# Shaping a minibinder for a GTA-2-like protein

An isoleucine sits on a helix of our target, a GTA-2-like protein from Hexamitinae, offering a greasy surface beside the edge of a β-strand. We approach this site with a minibinder of 83 residues.

Target sequence: MCEAIYIPQKLYYRRGSMHTVAGEVNFQKAAILSNNRDLDISQQVAAEFHQGRCYPMLVNDSVSDEALQIINNAIKNCDTLVVVGDYKLQNFVAQAVADLPEQKQIVVVPVDAKPIHLMTGYYKAADGAIRHSLNIIPEYVILDSGLTDRISKDDVALVQKVVSQESETVMIAFTKEAQRISKELIAGYGTIDMPVWKERATNVVGITMLGQPCGKHVIAVLGL

Starting binder: FEGYEEISFEELSEETRREVRELIERIERVLRRFYGPSARLKSLRIFVASDKIAILELVFIFYRGEEQEQEVLAVLDSKNVRQ

Folding the sequences together gives this model.
């Protein structure tokens, strides 16, 4: 009972969700993190947050010890990180926060519909190892196709189809199944071949994200 | 930006100066789209993190009924930060 694997329970997927959900996120000071490519999206996101101070931060998500040190310094006084980006930026932020003594609230605003290992607490560390941290698990994931054409109408329709076929009770069961599989992954770390481990971790993310790009149906990936 | 050497814009290499100007212009363009045509850079501070990494602290000002400011941090990669 001493193990906890947190899977985010607040996935928002409808067009316009950024506007609707921004008011629900409580914070005092939020860093709005993006790379240069997604500046337009990050400013649109920053404009939706009104209840606290927002600080846009343009970062280079090509990882180095220097880049991580700079970002750790920059976010020190932020209680919230709004990560506007794809897997590369999301993993960069995970590397920056995984070992911090204080936990920060993380809001992920994906710029595509690809799976995010962060949902399970797994990330690729700077040395290339796959590690686990509860600090990196997002409180909110906001998949809003109105922010970018890289999230297609078909991507949203797939998420809507899966959600419409699943009740809250079924989603809780999927969360428990993802937690059970994640415990297996943690227990097998270092003894399981790394490609198999990554595939299983991706399937856990796919179960919880509903928009997993490697599979069209969340239920179908339960067979790992 | 605490712990890093501050330098002037003139101390930047020509390539890094170009990159900084392009970034400022892009941010101003984006801010003008969201906050109106008055958005412009108010101040720029530049810090050296390494020979290839500069840290920019930018402040933009715009008017939406009243004067407002937006602070932006940017981490810029370049071949050579200094001349």
């Amino acid at each position: 009972m001493c193990e906890a694997i947190y899977i985010p329970q607040k996935l928002y997927y409808r067009r316009g969700s950024m506007h609707t959900v921004a008011g629900e996120v409580n914070f005092q000071k939020a860093a709005i993190l993006s790379n240069n490519r997604d500046l337009d999206i990050s400013q649109q996101v920053a404009a939706e947050f009104h209840q606290g101070r927002c600080y846009p931060m343009l970062v280079n998500d090509s990882v180095s010890d220097e880049a991580l040190q700079i970002i750790n310094n920059a976010i020190k006084n932020c209680d919230t990180l709004v990560v506007v980006g794809d897997y590369k930026l999301q993993n960069f932020v995970a590397q920056a926060v995984a070992d911090l003594p204080e936990q920060k609230q993380i809001v992920v605003v994906p710029v595509d519909a690809k799976p995010i290992h962060l949902m399970t607490g797994y990330y690729k560390a700077a040395d290339g190892a796959i590690r686990h941290s509860l600090n990196i698990i997002p409180e909110y994931v906001i998949l809003d196709s109105g922010l970018t054409d890289r999230i297609s109408k078909d991507d949203v329709a797939l998420v809507q189809k899966v959600v419409s076929q699943e009740s809250e009770t079924v989603m809780i069961a999927f969360t428990k199944e993802a937690q059970r599989i994640s415990k297996e992954l943690i227990a097998g770390y270092g003894t399981i071949d790394m490609p198999v481990w990554k595939e299983r971790a991706t399937n856990v993310v796919g179960i919880t994200m509903l928009g997993q790009p490697c599979g069209k149906h969340v239920i179908a990936v339960l067979g790992l | 930006f605490e712990g890093y050497e501050e330098i002037s814009f003139e101390e930047l290499s020509e390539e890094t100066r170009r990159e900084v100007r392009e970034l400022i212009e892009r941010i101003e363009r984006v801010l003008r789209r969201f906050y109106g045509p008055s958005a412009r850079l108010k101040s720029l501070r530049i810090f050296v993190a390494s020979d290839k990494i500069a840290i920019l602290e930018l402040v933009f000002i715009f008017y939406r009924g009243e004067e407002q400011e937006q602070e932006v941090l940017a981490v810029l990669d370049s071949k050579n930060v200094r001349q």

All structures and outcomes here are computational predictions, not measurements. Replacements are always in the binder, and each variant is compared with the baseline, the best design so far.

## 1. F1M and I53M

The binder's loop residue Phe1 rests on target Ile70, Asn73 and Ala74, while Ile53, in its second strand, grazes Glu66 and Ile70. For binding to the target, the pair is predicted to be beneficial, and it becomes the baseline.

Met1 keeps only Ile70, but Met53 lies against Glu66, Ala67 and Ile70. Flexible methionines may fit this helix better, though neither can be credited alone.

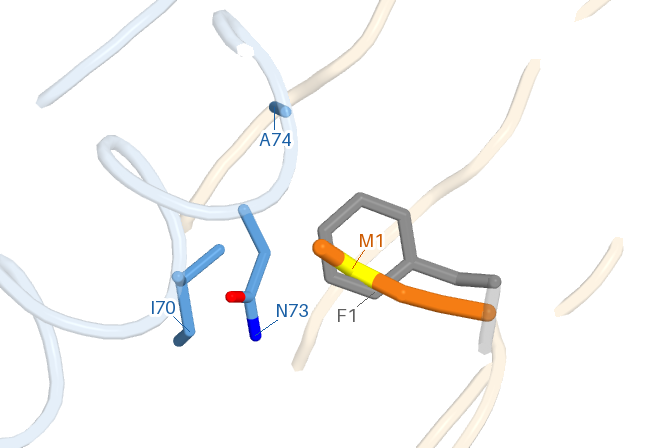
F1M beside target Ile70, Asn73 and Ala74, with the old side chain gray, the new one orange and target residues blue. Dashes in these pictures mark polar contacts in a single prediction; the discussion ignores those that don't recur across predictions.

## 2. A49L

Ala49, in the binder's first strand, brushes target Ile70. The variant shows greatly reduced predicted binding and is set aside. No reliable complex emerges, so crowding by leucine is only a guess.

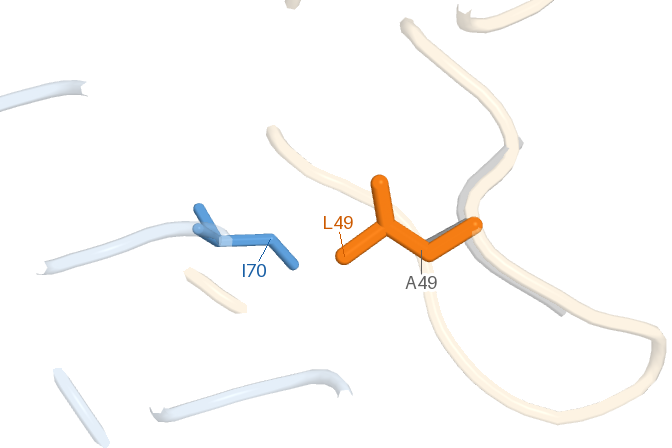
A49L, overlaid on the earlier pose, near target Ile70.

## 3. R33S

Arg33, on the binder's first helix, forms a salt bridge with target Asp40. Predicted affinity stays about the same, and the baseline stands. Serine makes no lasting contact, suggesting that the bridge adds little, as is common when water competes for the charges.

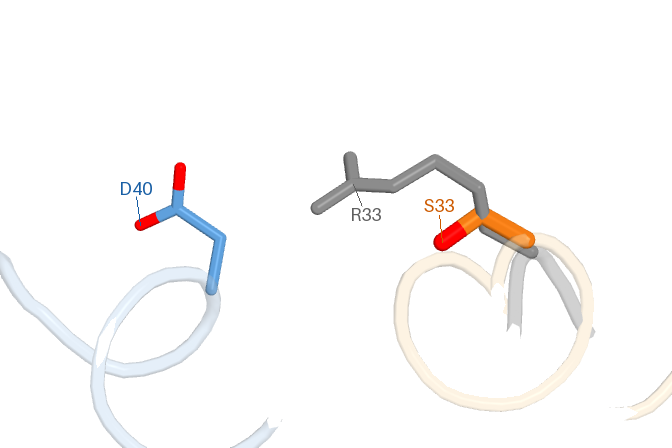
R33S near target Asp40.

## 4. Y4V and A74M

The binder's loop residue Tyr4 leans on target Ile70, and Ala74, in its third strand, just reaches Leu58. Together the replacements severely hinder predicted binding and are dropped. Without a trustworthy pose, we cannot separate the lost ring from the added bulk.

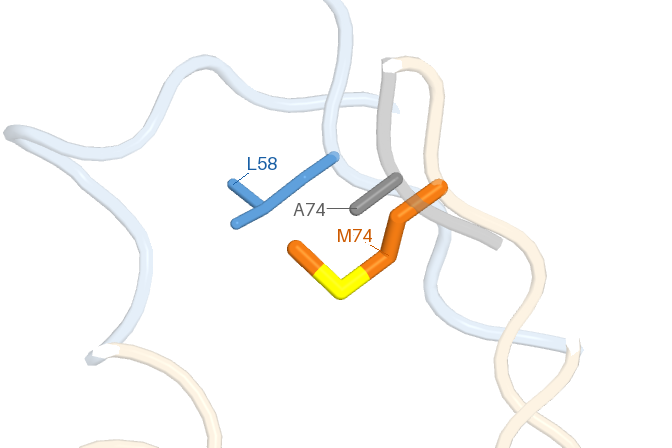
A74M near target Leu58.

## 5. V75I

Binder Val75, in the third strand, makes backbone hydrogen bonds with target Leu58 and touches Ile70. One would expect this variant to bind more tightly than the baseline, which it replaces.

Ile75 preserves the pairing and contacts Ala67, Ile70 and Ile71. Its extra carbon probably fills hydrophobic space while retaining the β-branching that suits a strand.

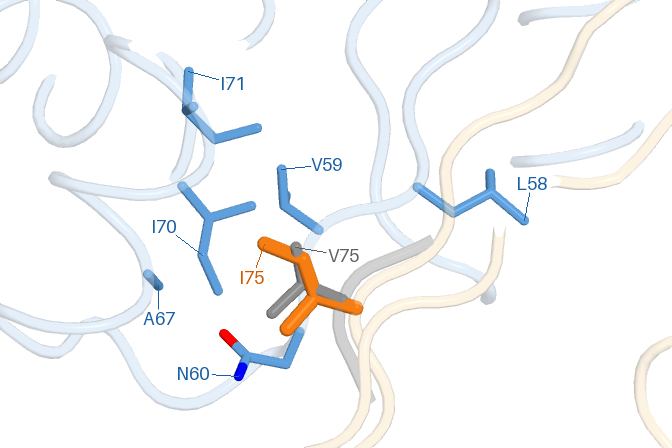
V75I among target Leu58, Val59, Asn60, Ala67, Ile70 and Ile71.

## 6. Y35F and A49S

The binder's helical Tyr35 sits against target Ala47, and Ala49 skims Glu66 and Ile70. Predicted binding trails the baseline by far, so neither is kept. One replacement removes a hydroxyl and the other adds one, but no dependable pose shows which matters.

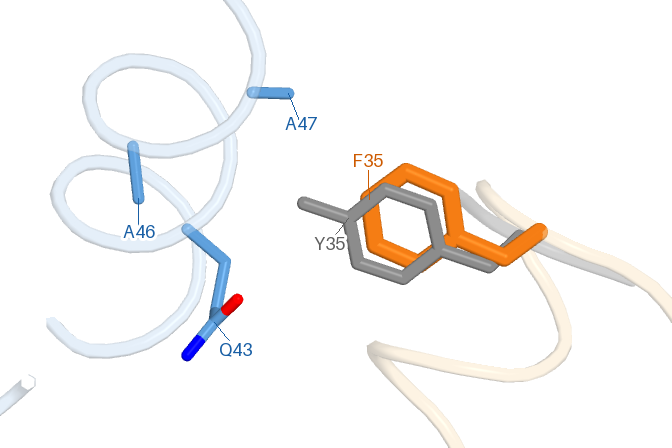
Y35F, overlaid on the earlier pose, near target Gln43, Ala46 and Ala47.

## 7. R26F and L31M

On the binder's first helix, Arg26 hydrogen-bonds to target Asn36, backbone included, and lies along Leu39; Leu31 meets Gln43. The pair is predicted to be very harmful and is discarded. Phenylalanine cannot supply arginine's hydrogen bonds, but the pose is too uncertain to assign blame.

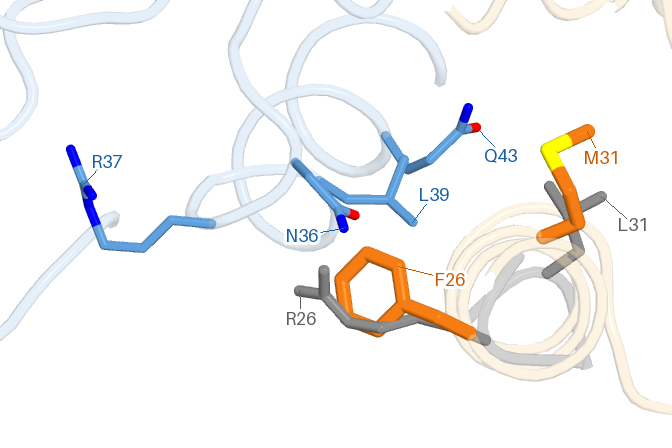
R26F and L31M, overlaid on the earlier pose, near target Asn36, Arg37, Leu39 and Gln43.

## 8. R26E

Here binder Arg26, the partner of target Asn36 and Leu39, changes alone. The variant shows reduced predicted binding, so arginine stays.

Glu26 loses the hydrogen bonds and scarcely reaches Leu39. The target loop probably needs a long donor for its backbone carbonyls, which a carboxylate cannot provide.

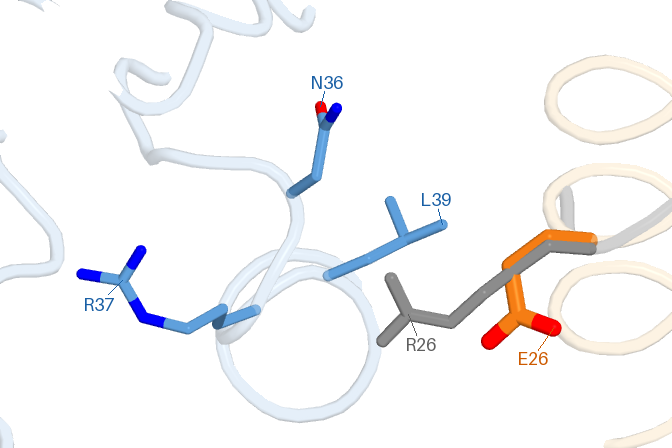
R26E near target Asn36, Arg37 and Leu39.

## 9. D77S

Asp77, in the binder's third strand, hydrogen-bonds to and nestles against target Asn60. Predicted affinity goes down sharply, and aspartate is retained.

Ser77 keeps a hydrogen bond but loses the packing. Aspartate's size or charge may matter, although this modest contact change hardly explains so large a drop.

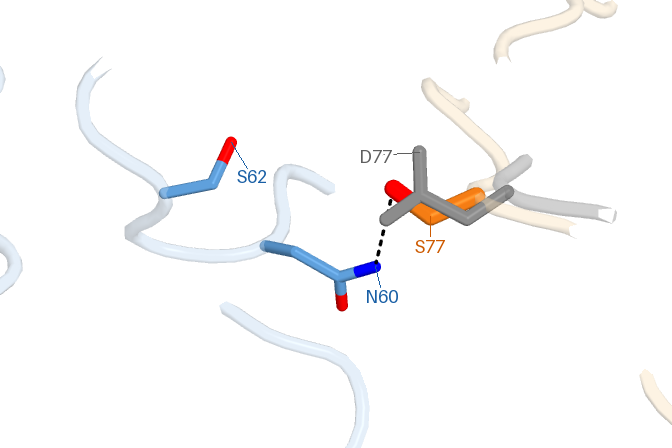
D77S near target Asn60 and Ser62.

## 10. V72Y

Val72, in the same binder strand, rests on target Pro56. For this binder, the replacement helps predicted binding and is carried forward.

Tyr72 stays on Pro56 and adds a hydrogen bond to Gln43, while binder Gln70 switches from Gln43 to the backbone of Cys54. Tyrosine seems to suit a position between the target's strand and helix, packing with its ring and bonding with its tip.

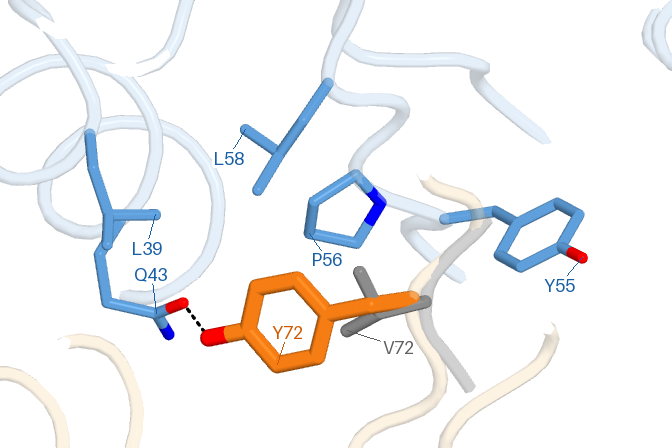
V72Y among target Leu39, Gln43, Tyr55, Pro56 and Leu58.

## 11. S50Y

Ser50, in the binder's first strand, hydrogen-bonds to target Glu66. One would expect the variant to bind about as tightly as the baseline, which remains.

Tyr50 trades that bond for packing on Glu66 and Ile70, and binder Lys52 gains a salt bridge to Glu66. Gains and losses apparently cancel.

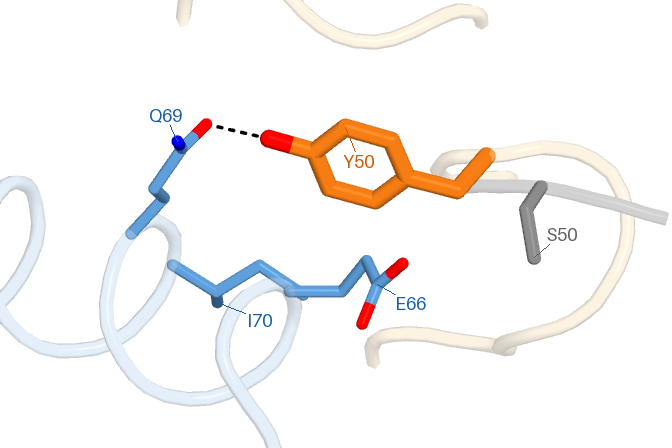
S50Y near target Glu66, Gln69 and Ile70.

## 12. Y4D

Binder Tyr4 lies over target Ile70. Predicted binding falls far behind the baseline, and the replacement is rejected.

Asp4 finds no stable partner, and binder Met1 also leaves Ile70. A large ring probably helps hold this loop over the hydrophobic patch, where a short, charged side chain fits poorly.

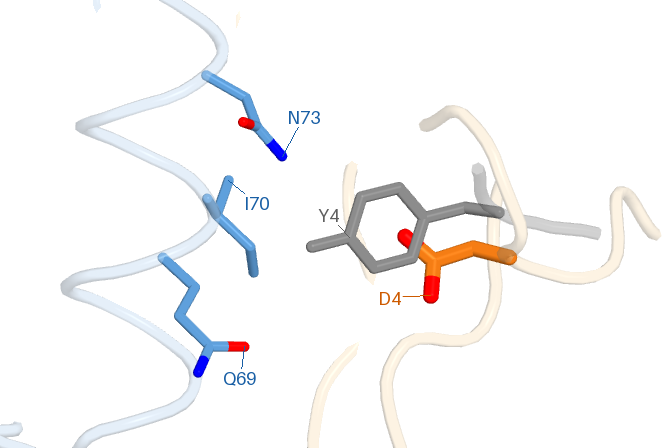
Y4D near target Gln69, Ile70 and Asn73.

## 13. Q70A and I75L

Binder Gln70, in the third strand, bonds to the backbone of target Cys54 and touches Pro56. Binder Ile75 pairs with Leu58 and contacts Val59, Ala67, Ile70 and Ile71. The combination is predicted to be inconsequential and is not adopted.

Ala70 loses its contacts, while Leu75 retains isoleucine's and adds a backbone hydrogen bond to Asn36. Both may be tolerated, or their effects may offset.

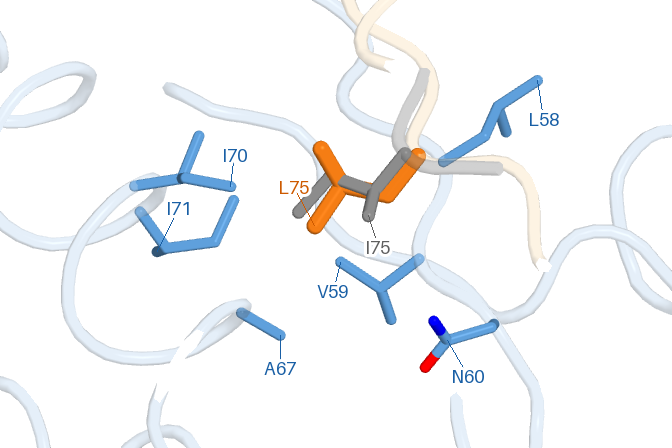
I75L among target Leu58, Val59, Asn60, Ala67, Ile70 and Ile71.

## 14. I75Y

Binder Ile75 occupies the hollow lined by target Val59, Ala67, Ile70 and Ile71. The variant shows much weaker predicted binding, so isoleucine stays.

Tyr75 touches all of these and Asn60, but loses the backbone pairing with Leu58. The ring is probably too large and pries the strands apart.

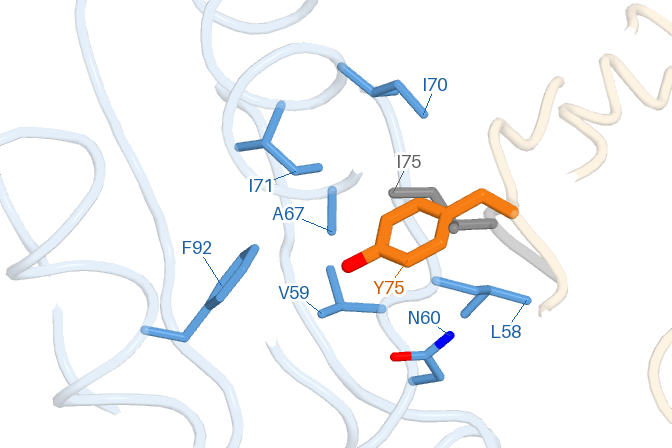
I75Y among target Leu58, Val59, Asn60, Ala67, Ile70, Ile71 and Phe92.

## 15. R64Q

Arg64, in a binder loop, has no persistent target contact. Predicted affinity is essentially unchanged, as is the baseline. Gln64 makes none either, consistent with a position outside the interface.

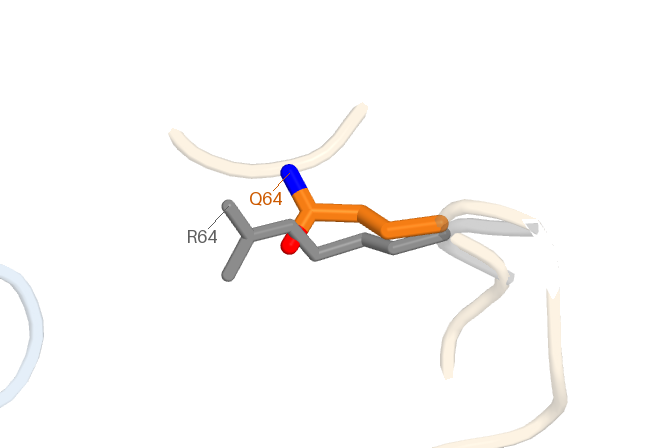
R64Q, with no target residue close enough to draw.

## 16. Y35F

In the present baseline, binder Tyr35 hydrogen-bonds to target Gln43 and lies on Ala47. On its own, this replacement hinders predicted binding and is left out.

Phe35 only grazes Gln43, and binder Glu71 loses its salt bridge to target Arg53. The hydroxyl likely holds the ring in place, and its loss may have contributed in variant 6.

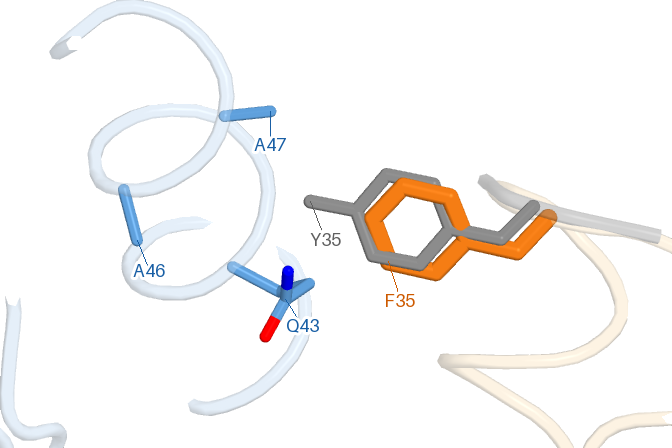
Y35F near target Gln43, Ala46 and Ala47.

## 17. E71F

Glu71, in the binder's third strand, forms a salt bridge with target Arg53 and rests on Tyr55. One would expect the variant to bind far more weakly, and glutamate is kept.

Phe71 loses both contacts and merely brushes Pro56, while binder Leu73 leaves Tyr55. The charge pair may secure this end of the strand.

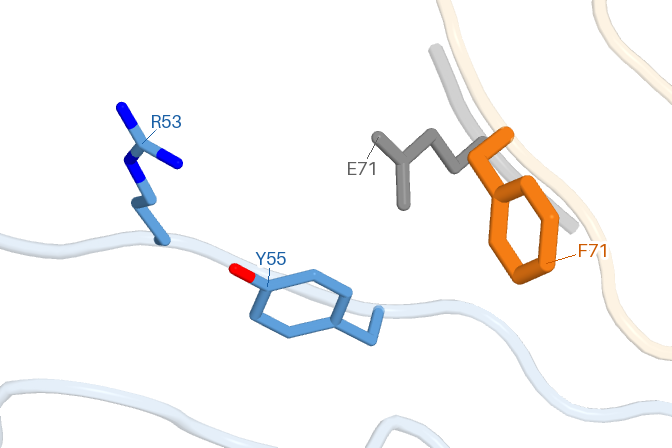
E71F near target Arg53 and Tyr55.

## 18. Y4V and V30E

Binder Tyr4 covers target Ile70, and the binder's helical Val30 contacts Leu39 and Gln43. Predicted binding lags far behind the baseline, and both replacements are abandoned.

The pose shifts: Val4 and Met1 are off Ile70, and Glu30 lies against Leu39 and Asp40. Lost hydrophobic cover and repulsion between the acids are both plausible causes.

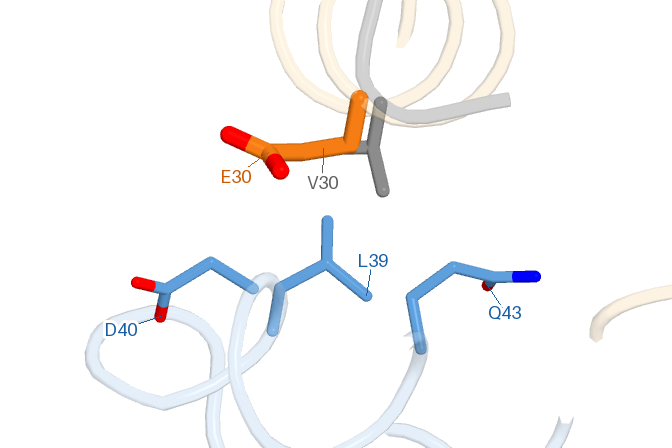
V30E near target Leu39, Asp40 and Gln43.

## What this target wants

The best design carries F1M, I53M, V75I and V72Y. It is predicted to bind far better than the starting binder, with a confidently modelled interface.

Final binder: MEGYEEISFEELSEETRREVRELIERIERVLRRFYGPSARLKSLRIFVASDKMAILELVFIFYRGEEQEQEYLAILDSKNVRQ

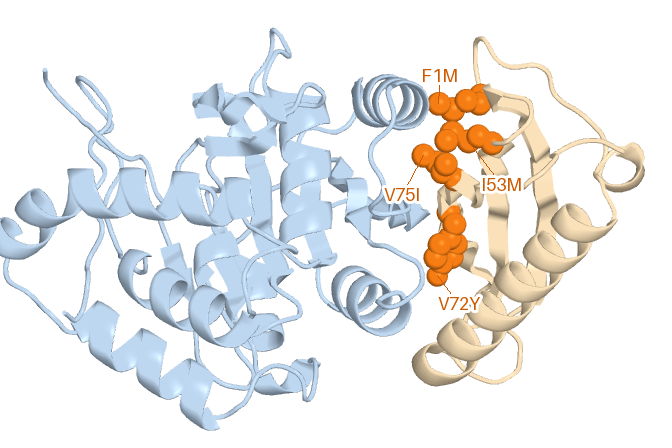
The final complex, with the target pale blue, the binder pale orange and side chains that differ from the start as orange spheres.

The predictions favor a binder strand paired through Leu73 and Ile75 with target Pro56 and Leu58. Position 75 needs a medium aliphatic side chain, isoleucine or perhaps leucine. Along that strand, they favor glutamate at 71 for target Arg53, tyrosine at 72 for Pro56 and Gln43, and aspartate at 77 for Asn60.

On one flank, target Ile70 prefers hydrophobic cover, notably from binder Tyr4, with methionines at 1 and 53 favored as a pair. On the other, binder Arg26 supplies donors to the Asn36 loop, and Tyr35 offers its hydroxyl to Gln43. Binder positions 33, 50 and 64 tolerate the replacements tried.

The predictions discourage acids at binder positions 4 and 26, leucine at 49, serine at 77, and aromatic rings at 71 and 75. Extra side-chain contact does not appear to repay broken strand pairing.